# Design review: a minibinder for a Verrucomicrobiota phosphatase-domain protein

Target, from a Verrucomicrobiota bacterium's tyrosine-specific protein phosphatase domain-containing protein: MRITVTDHARPLDDEVDRFILAVRALPQDTWTHFHCEAGRGRTTTFMVLYDMLRNAAHVSLEDIVRRQKLLGYNYDVLRPTEPGDWKAPYTDDRIAFVRAFYNYARGNPDGRLRLWSEWLKSGAQ

Starting binder, 85 residues: GLTVAVLIGSDDFGWLIVIVKNPSEKQMELLQKAIKSGRPSDFVEWMELVARENRNSPDARFISDEGELTSDELLEKLEEYKRRQ

Folding the sequences together gives this model.
């Protein structure tokens, strides 16, 4: 099976905004399940973003990433790829994105106050 | 009432969130089967049932990386997916 570049790349900012809009629409007591067809990196990334939107105000980044690895597909979204690997620039970019999104979500429960792209433009980090 | 959300990630679809308020017994049976099996075809069967049973109903929403879909639009995308199998 071929693994595509998309599985290693962070989501685009407009994808993230649409995801936040979807999460905003969910009732707080929604029962949720995540399923991955292929490309565990992309799905685990969105599982982590969802958990952050719900819980980052009270749960550390490290705990969120660890529990999503354990509950999901044994994929650590913060694990760097070895230097020199063609995936390294994509993986490094995703790690930086996940860390920045945690800071966004920590101050913006359920994405209720502003979207991700708006937060980026405001210069908050 | 019970609200269920399933996020499905795929290189073929992008991502899709299926949101169902007060799912029927059959919808829950198919979802549980799909979760247990992990087979893409079982999730497709579940999504088709949700879409058919909730045409023009606010009790189901289908939110994709390209925008929100109607039941008929989701059914069309699922048929396209099956043809590419």
């Amino acid at each position: 099976m071929r693994i595509t570049v998309t599985d290693h790349a962070r989501p685009l900012d407009d994808e993230v905004d649409r995801f936040i809009l979807a999460v905003r629409a969910l009732p707080q007591d929604t029962w949720t399940h995540f399923h991955c067809e292929a490309g565990r990196g992309r799905t685990t990334t969105f599982m982590v973003l969802y958990d952050m939107l719900r819980n980052a105000a009270h749960v550390s980044l490290e705990d969120i990433v660890r529990r999503q690895k354990l509950l999901g597909y044994n994929y650590d979204v913060l694990r760097p790829t070895e230097p020199g690997d063609w995936k390294a620039p994509y993986t490094d970019d995703r790690i930086a994105f996940v860390r920045a999104f945690y800071n966004y979500a920590r101050g913006n429960p359920d994405g209720r106050l502003r979207l991700w792209s708006e937060w980026l433009k405001s210069g908050a980090q | 009432g019970l609200t269920v959300a399933v996020l499905i990630g795929s290189d073929d679809f992008g991502w899709l969130i299926v949101i169902v308020k007060n799912p029927s017994e059959k919808q829950m049976e198919l979802l549980q089967k799909a979760i247990k099996s992990g087979r893409p075809s079982d999730f497709v069967e579940w999504m088709e049932l949700v879409a058919r049973e909730n045409r023009n109903s606010p009790d189901a929403r289908f939110i994709s990386d390209e925008g929100e879909l109607t039941s008929d639009e989701l059914l069309e995308k699922l048929e396209e997916y099956k043809r590419r199998q």

The site centres on the target strand running from Trp31 to Cys36. The binder's first strand pairs with it through backbone hydrogen bonds. On one face of this shared sheet, the binder's first and second strands meet target Phe19, Leu26, Phe34 and Phe46. On the other, its first strand and helices cover target Trp31, His33 and His35. The target's charged Glu15, Arg18, Glu37 and Arg42 line the rim.

All structures and binding effects described here are computed, not measured. Each variant makes one substitution in the binder and is compared with the baseline, the best design up to that point.

## The start of the paired strand and the rim loops

The Thr3→Leu substitution is predicted to hurt binding. Thr3 opens the binder's first strand, resting against target Pro27 and Thr30 while its backbone bonds to target Trp31. With leucine, the binder cannot be placed reliably, so its contacts are unknown. A small, β-branched residue may suit this strand end better.

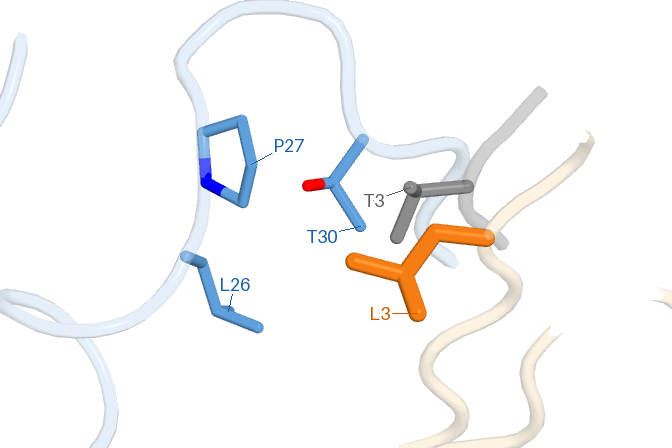
Thr3→Leu, with the old side chain in gray, the new one in orange, and target Leu26, Pro27 and Thr30 in blue. Each close-up shows one of several predicted models, with close polar atoms joined by dashes; only those that persist from model to model count as bonds in the text.

Glu66→Gln leaves an about equally good binder in the prediction. This loop residue only grazes target Arg18 in either form, which suggests that its negative charge contributes little. Binder Thr3 also loses its contact with target Thr30, at no evident cost. Glu66 stays.

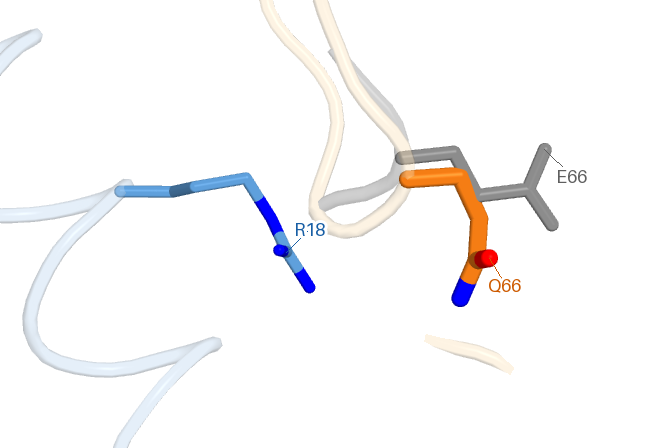
Glu66→Gln beside target Arg18.

Following Asp11→His, the target is expected to be bound about as well as by the baseline. The loop aspartate hardly reaches target Thr4, whereas histidine lies against target Ile3 and Ala38. The added contact brings no clear advantage, and the starting design remains the baseline.

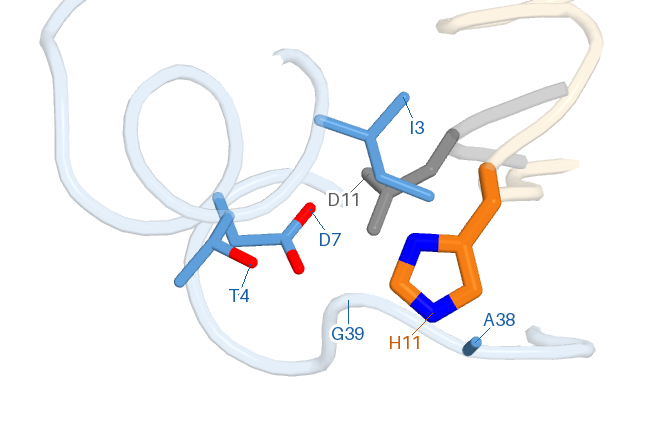
Asp11→His with target Ile3, Thr4 and Ala38.

## The second strand and the target helices

Computationally, the binder carrying Ile17→Tyr binds less favorably than the baseline. Ile17, in the second strand, makes a nonpolar contact with target Phe19, and the tyrosine variant yields no dependable model of the complex. The larger ring and its hydroxyl may be hard to accommodate here. Isoleucine is retained.

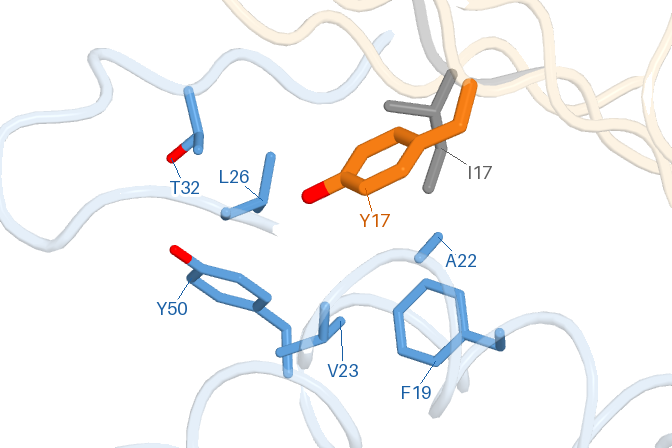
Ile17→Tyr among target Phe19, Ala22, Val23 and Leu26.

Once Ile19→Val is made, the binder is predicted to grip the target about as tightly as the baseline does. Both side chains reach target Leu26 from the second strand, so the extra carbon seems dispensable. Elsewhere, binder Tyr81 gains a hydrogen bond to target Glu37, and binder Thr3 loses touch with target Thr30. The baseline is unchanged.

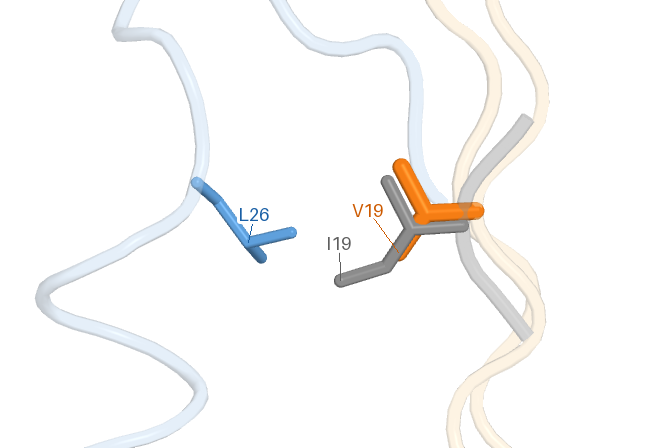
Ile19→Val next to target Leu26.

The Trp15→Met substitution helps predicted binding. In the second strand, tryptophan contacts target Arg18, Phe19 and Phe46. Methionine meets target Arg42 and Phe46, and binder Leu7 now reaches that phenylalanine too. A slimmer, flexible hydrophobic chain plausibly lets its neighbours settle more closely around the ring. Met15 enters the baseline.

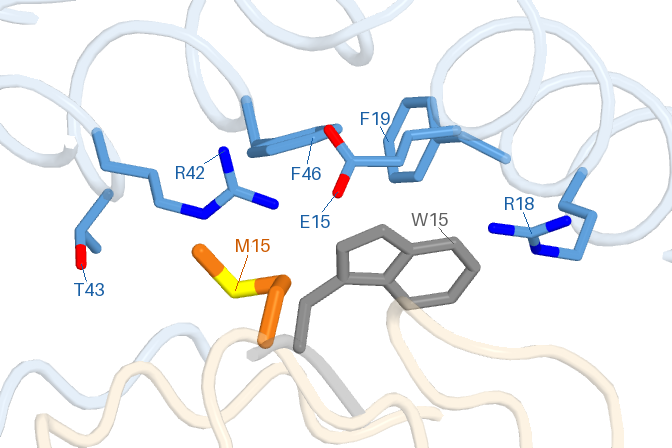
Trp15→Met with target Arg18, Phe19, Arg42 and Phe46.

## The paired strand and its neighbouring loops

Ile8→Ala leaves a weaker binder in the prediction. Either residue touches target His35 from the first strand, but alanine offers less surface and has a lower strand propensity, both possible reasons for the decline. Binder Leu7 also loses target Phe46. Binder Tyr81 gains packing and a hydrogen bond with target Glu37, apparently without compensating, so Ile8 stays.

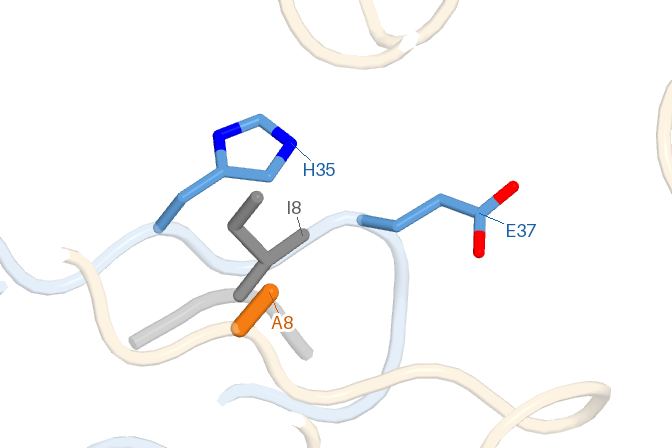
Ile8→Ala near target His35 and Glu37.

Following Val6→Gln, the target is expected to be bound far worse than by the baseline. Val6 sits in the middle of the paired strand against target His33. With glutamine, no trustworthy bound arrangement emerges. A longer, polar side chain probably disturbs both the local packing and the strand that valine supports, and the variant is dropped.

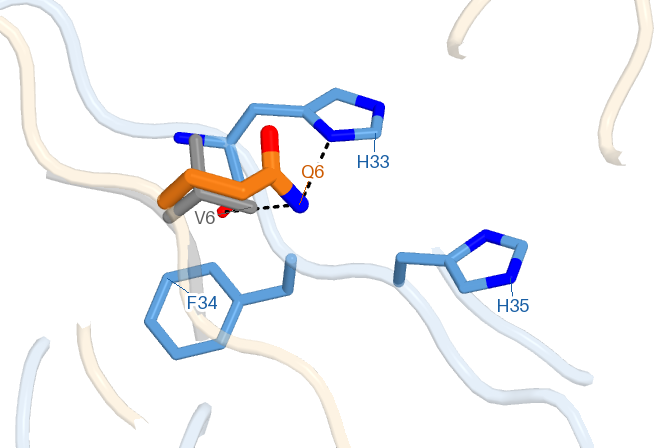
Val6→Gln with target His33, Phe34 and His35.

In the computed comparison, the binder carrying Leu2→Ser binds less well than the baseline. Leu2, just ahead of the first strand, only brushes target Trp31, and serine has no persistent target contact. Binder Ser10 gains contact with target Glu37, while binder Leu7 loses target Phe46. These small shifts do not clearly explain the result. Leu2 is kept.

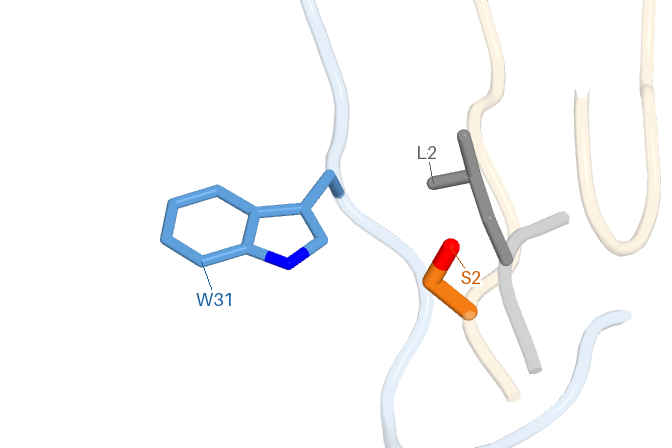
Leu2→Ser beside target Trp31.

Once Ala5→Leu is made, the binder is predicted to grip the target far more tightly than the baseline does. Both residues form the same backbone hydrogen bonds from the first strand to target Trp31 and His33, and binder Ile63 loses contact with target Ala22, so the contacts do not account for the gain. One possibility is that leucine better fills the nonpolar space near target Leu26. Leu5 joins Met15 in the baseline.

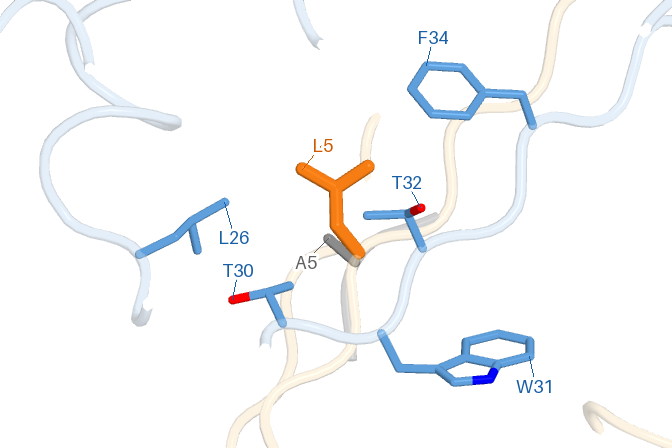
Ala5→Leu with target Leu26, Trp31, Thr32 and Phe34.

The Gly38→Glu substitution is neutral for modelled binding. In the loop between the binder's first and second helices, glycine makes marginal contact with target His35 and Glu37, and glutamate skims only the histidine. The new side chain seems to find no useful partner and is not carried forward.

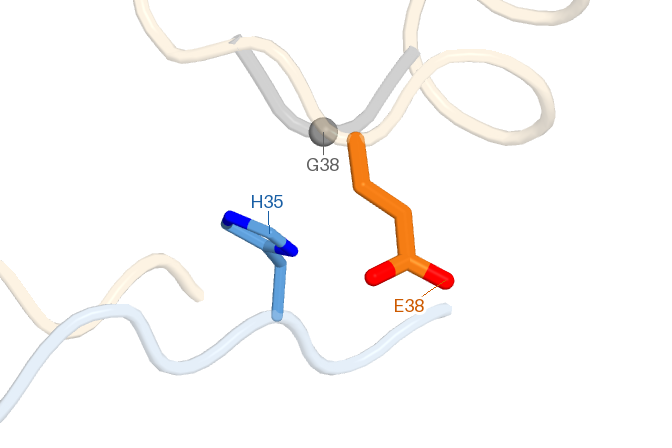
Gly38→Glu near target His35.

## The surfaces around target Phe46 and Leu26

Gly9→Met gives a binder that is predicted to be stronger. At the end of the first strand, glycine contributes only backbone hydrogen bonds to target His35 and Glu37. Methionine preserves them and lays its side chain against target Cys36, Arg42 and Phe46. The gain probably comes from burying more surface without disturbing the pairing. The baseline now holds Leu5, Met9 and Met15.

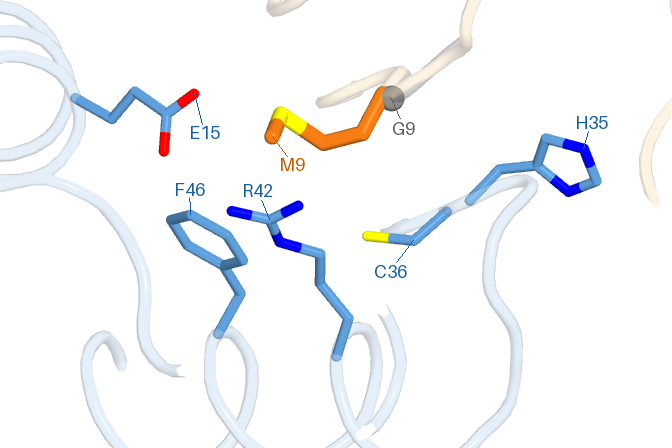
Gly9→Met, with the old binder superimposed on the new pose, near target His35, Cys36, Arg42 and Phe46.

Following Met15→Trp, which restores the starting residue, the target is expected to be bound worse than by the baseline. Met15 at this stage contacts target Glu15, Arg18 and Phe46, and tryptophan loses the arginine. Binder Asp12 is no longer close to the like charge of target Glu37, but any relief seems insufficient. Methionine stays, having outranked tryptophan in both backgrounds.

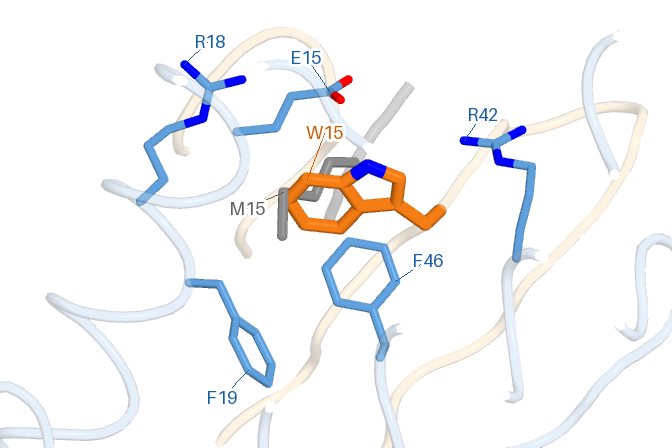
Met15→Trp with target Glu15, Arg18 and Phe46.

Computationally, the binder carrying Leu5→Gln binds far less favorably than the baseline. Leu5 now rests against target Leu26 while its backbone pairs with target Trp31 and His33. The glutamine variant has no reliable placement on the target. Because the two side chains are similar in size, the likely problem is a polar amide in nonpolar surroundings. Leucine is retained.

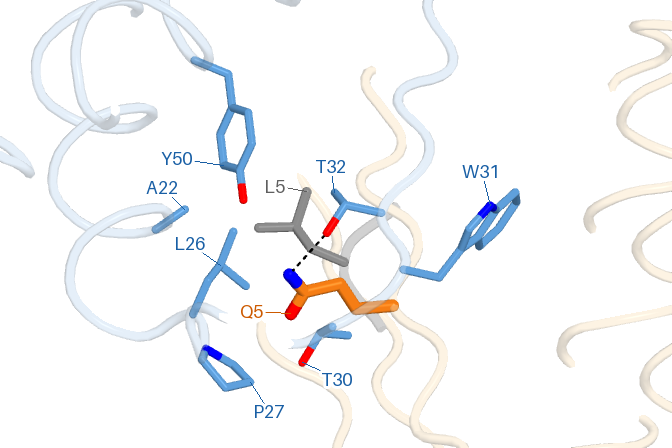
Leu5→Gln among target Leu26, Trp31, Thr32 and Tyr50.

With Leu5→Met in place, the binder is expected to hold the target about as tightly as the baseline does. Methionine keeps the backbone bonds and the contact with target Leu26, and extends to target Thr32 and Phe34. The position appears to accept another sizeable hydrophobic residue without rewarding its longer reach. Leu5 stays.

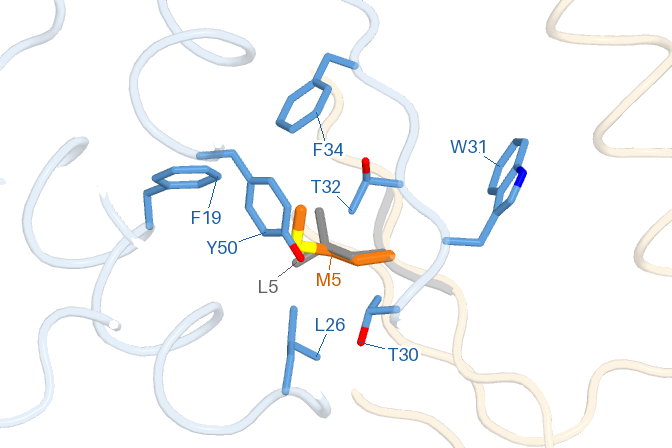
Leu5→Met with target Leu26, Thr32 and Phe34.

The Met15→Pro substitution is predicted to hurt binding. Methionine's packing against target Glu15, Arg18 and Phe46 gives way to glancing contacts with target Glu15 and Arg42. Proline seems too short to reach the phenylalanine, and its constrained backbone, which lacks an amide hydrogen, may also strain the second strand. Met15 is kept.

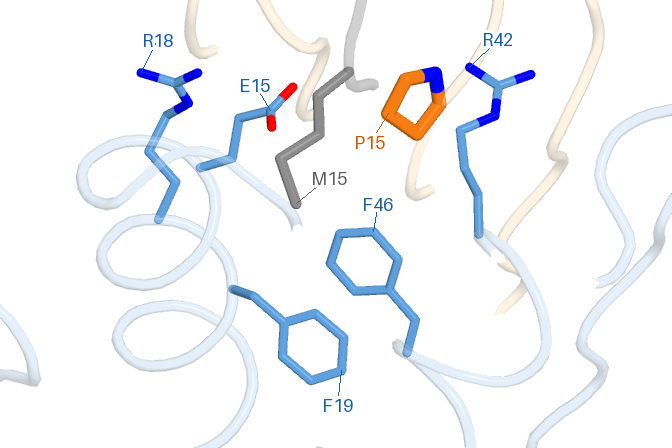
Met15→Pro near target Glu15, Arg18, Arg42 and Phe46.

Leu5→Phe leaves a binder modelled as about equally good. Like methionine, phenylalanine retains the backbone pairing and the contact with target Leu26 while adding target Thr32 and Phe34. There appears to be room for a ring but no benefit from bulk beyond leucine, and the baseline stands.

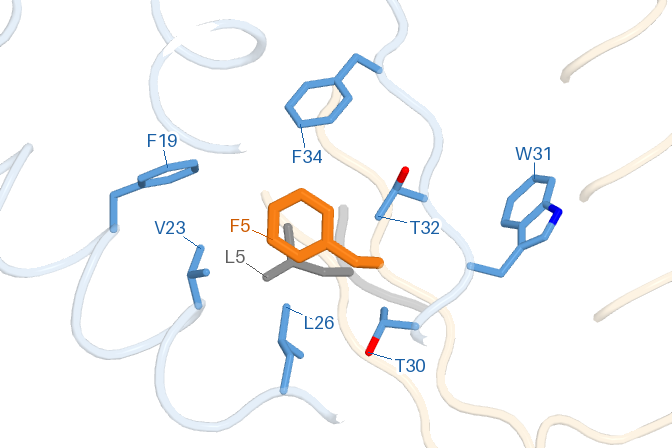
Leu5→Phe among target Phe19, Leu26, Thr32 and Phe34.

## The whole interface

The best design combines Ala5→Leu, Gly9→Met and Trp15→Met. It is predicted to bind far better than the starting design, and its interface is modelled with confidence.

Final binder: GLTVLVLIMSDDFGMLIVIVKNPSEKQMELLQKAIKSGRPSDFVEWMELVARENRNSPDARFISDEGELTSDELLEKLEEYKRRQ

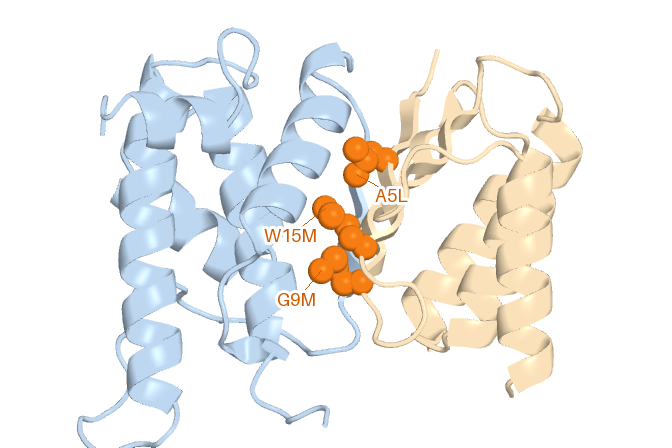
The final complex, with the target in pale blue, the binder in pale orange and the side chains that differ from the start as orange spheres.

The predictions favor a binder strand that pairs with the target from Trp31 to Glu37 through the backbones of binder positions 3, 5, 7 and 9. Position 5 gives the largest predicted gain and wants a sizeable hydrophobic side chain facing target Leu26, with leucine, methionine and phenylalanine serving about equally. Around target Phe46, the favored arrangement is flexible methionines at binder positions 9 and 15 alongside Leu7, which is not itself varied.

The predictions also favor keeping the binder's β-branched Thr3, Val6, Ile8 and Ile17, as well as Leu2, although each is compared with only one alternative. Position 19 accepts isoleucine or valine, and the loop substitutions at 11, 38 and 66 make little difference.

The clearest thing to avoid is polar glutamine at binder position 5 or 6. Predicted binding is also weaker with too little side chain, as with alanine at 5 or 8 and glycine at 9, with bulky tryptophan at 15 or tyrosine at 17, and with proline at 15.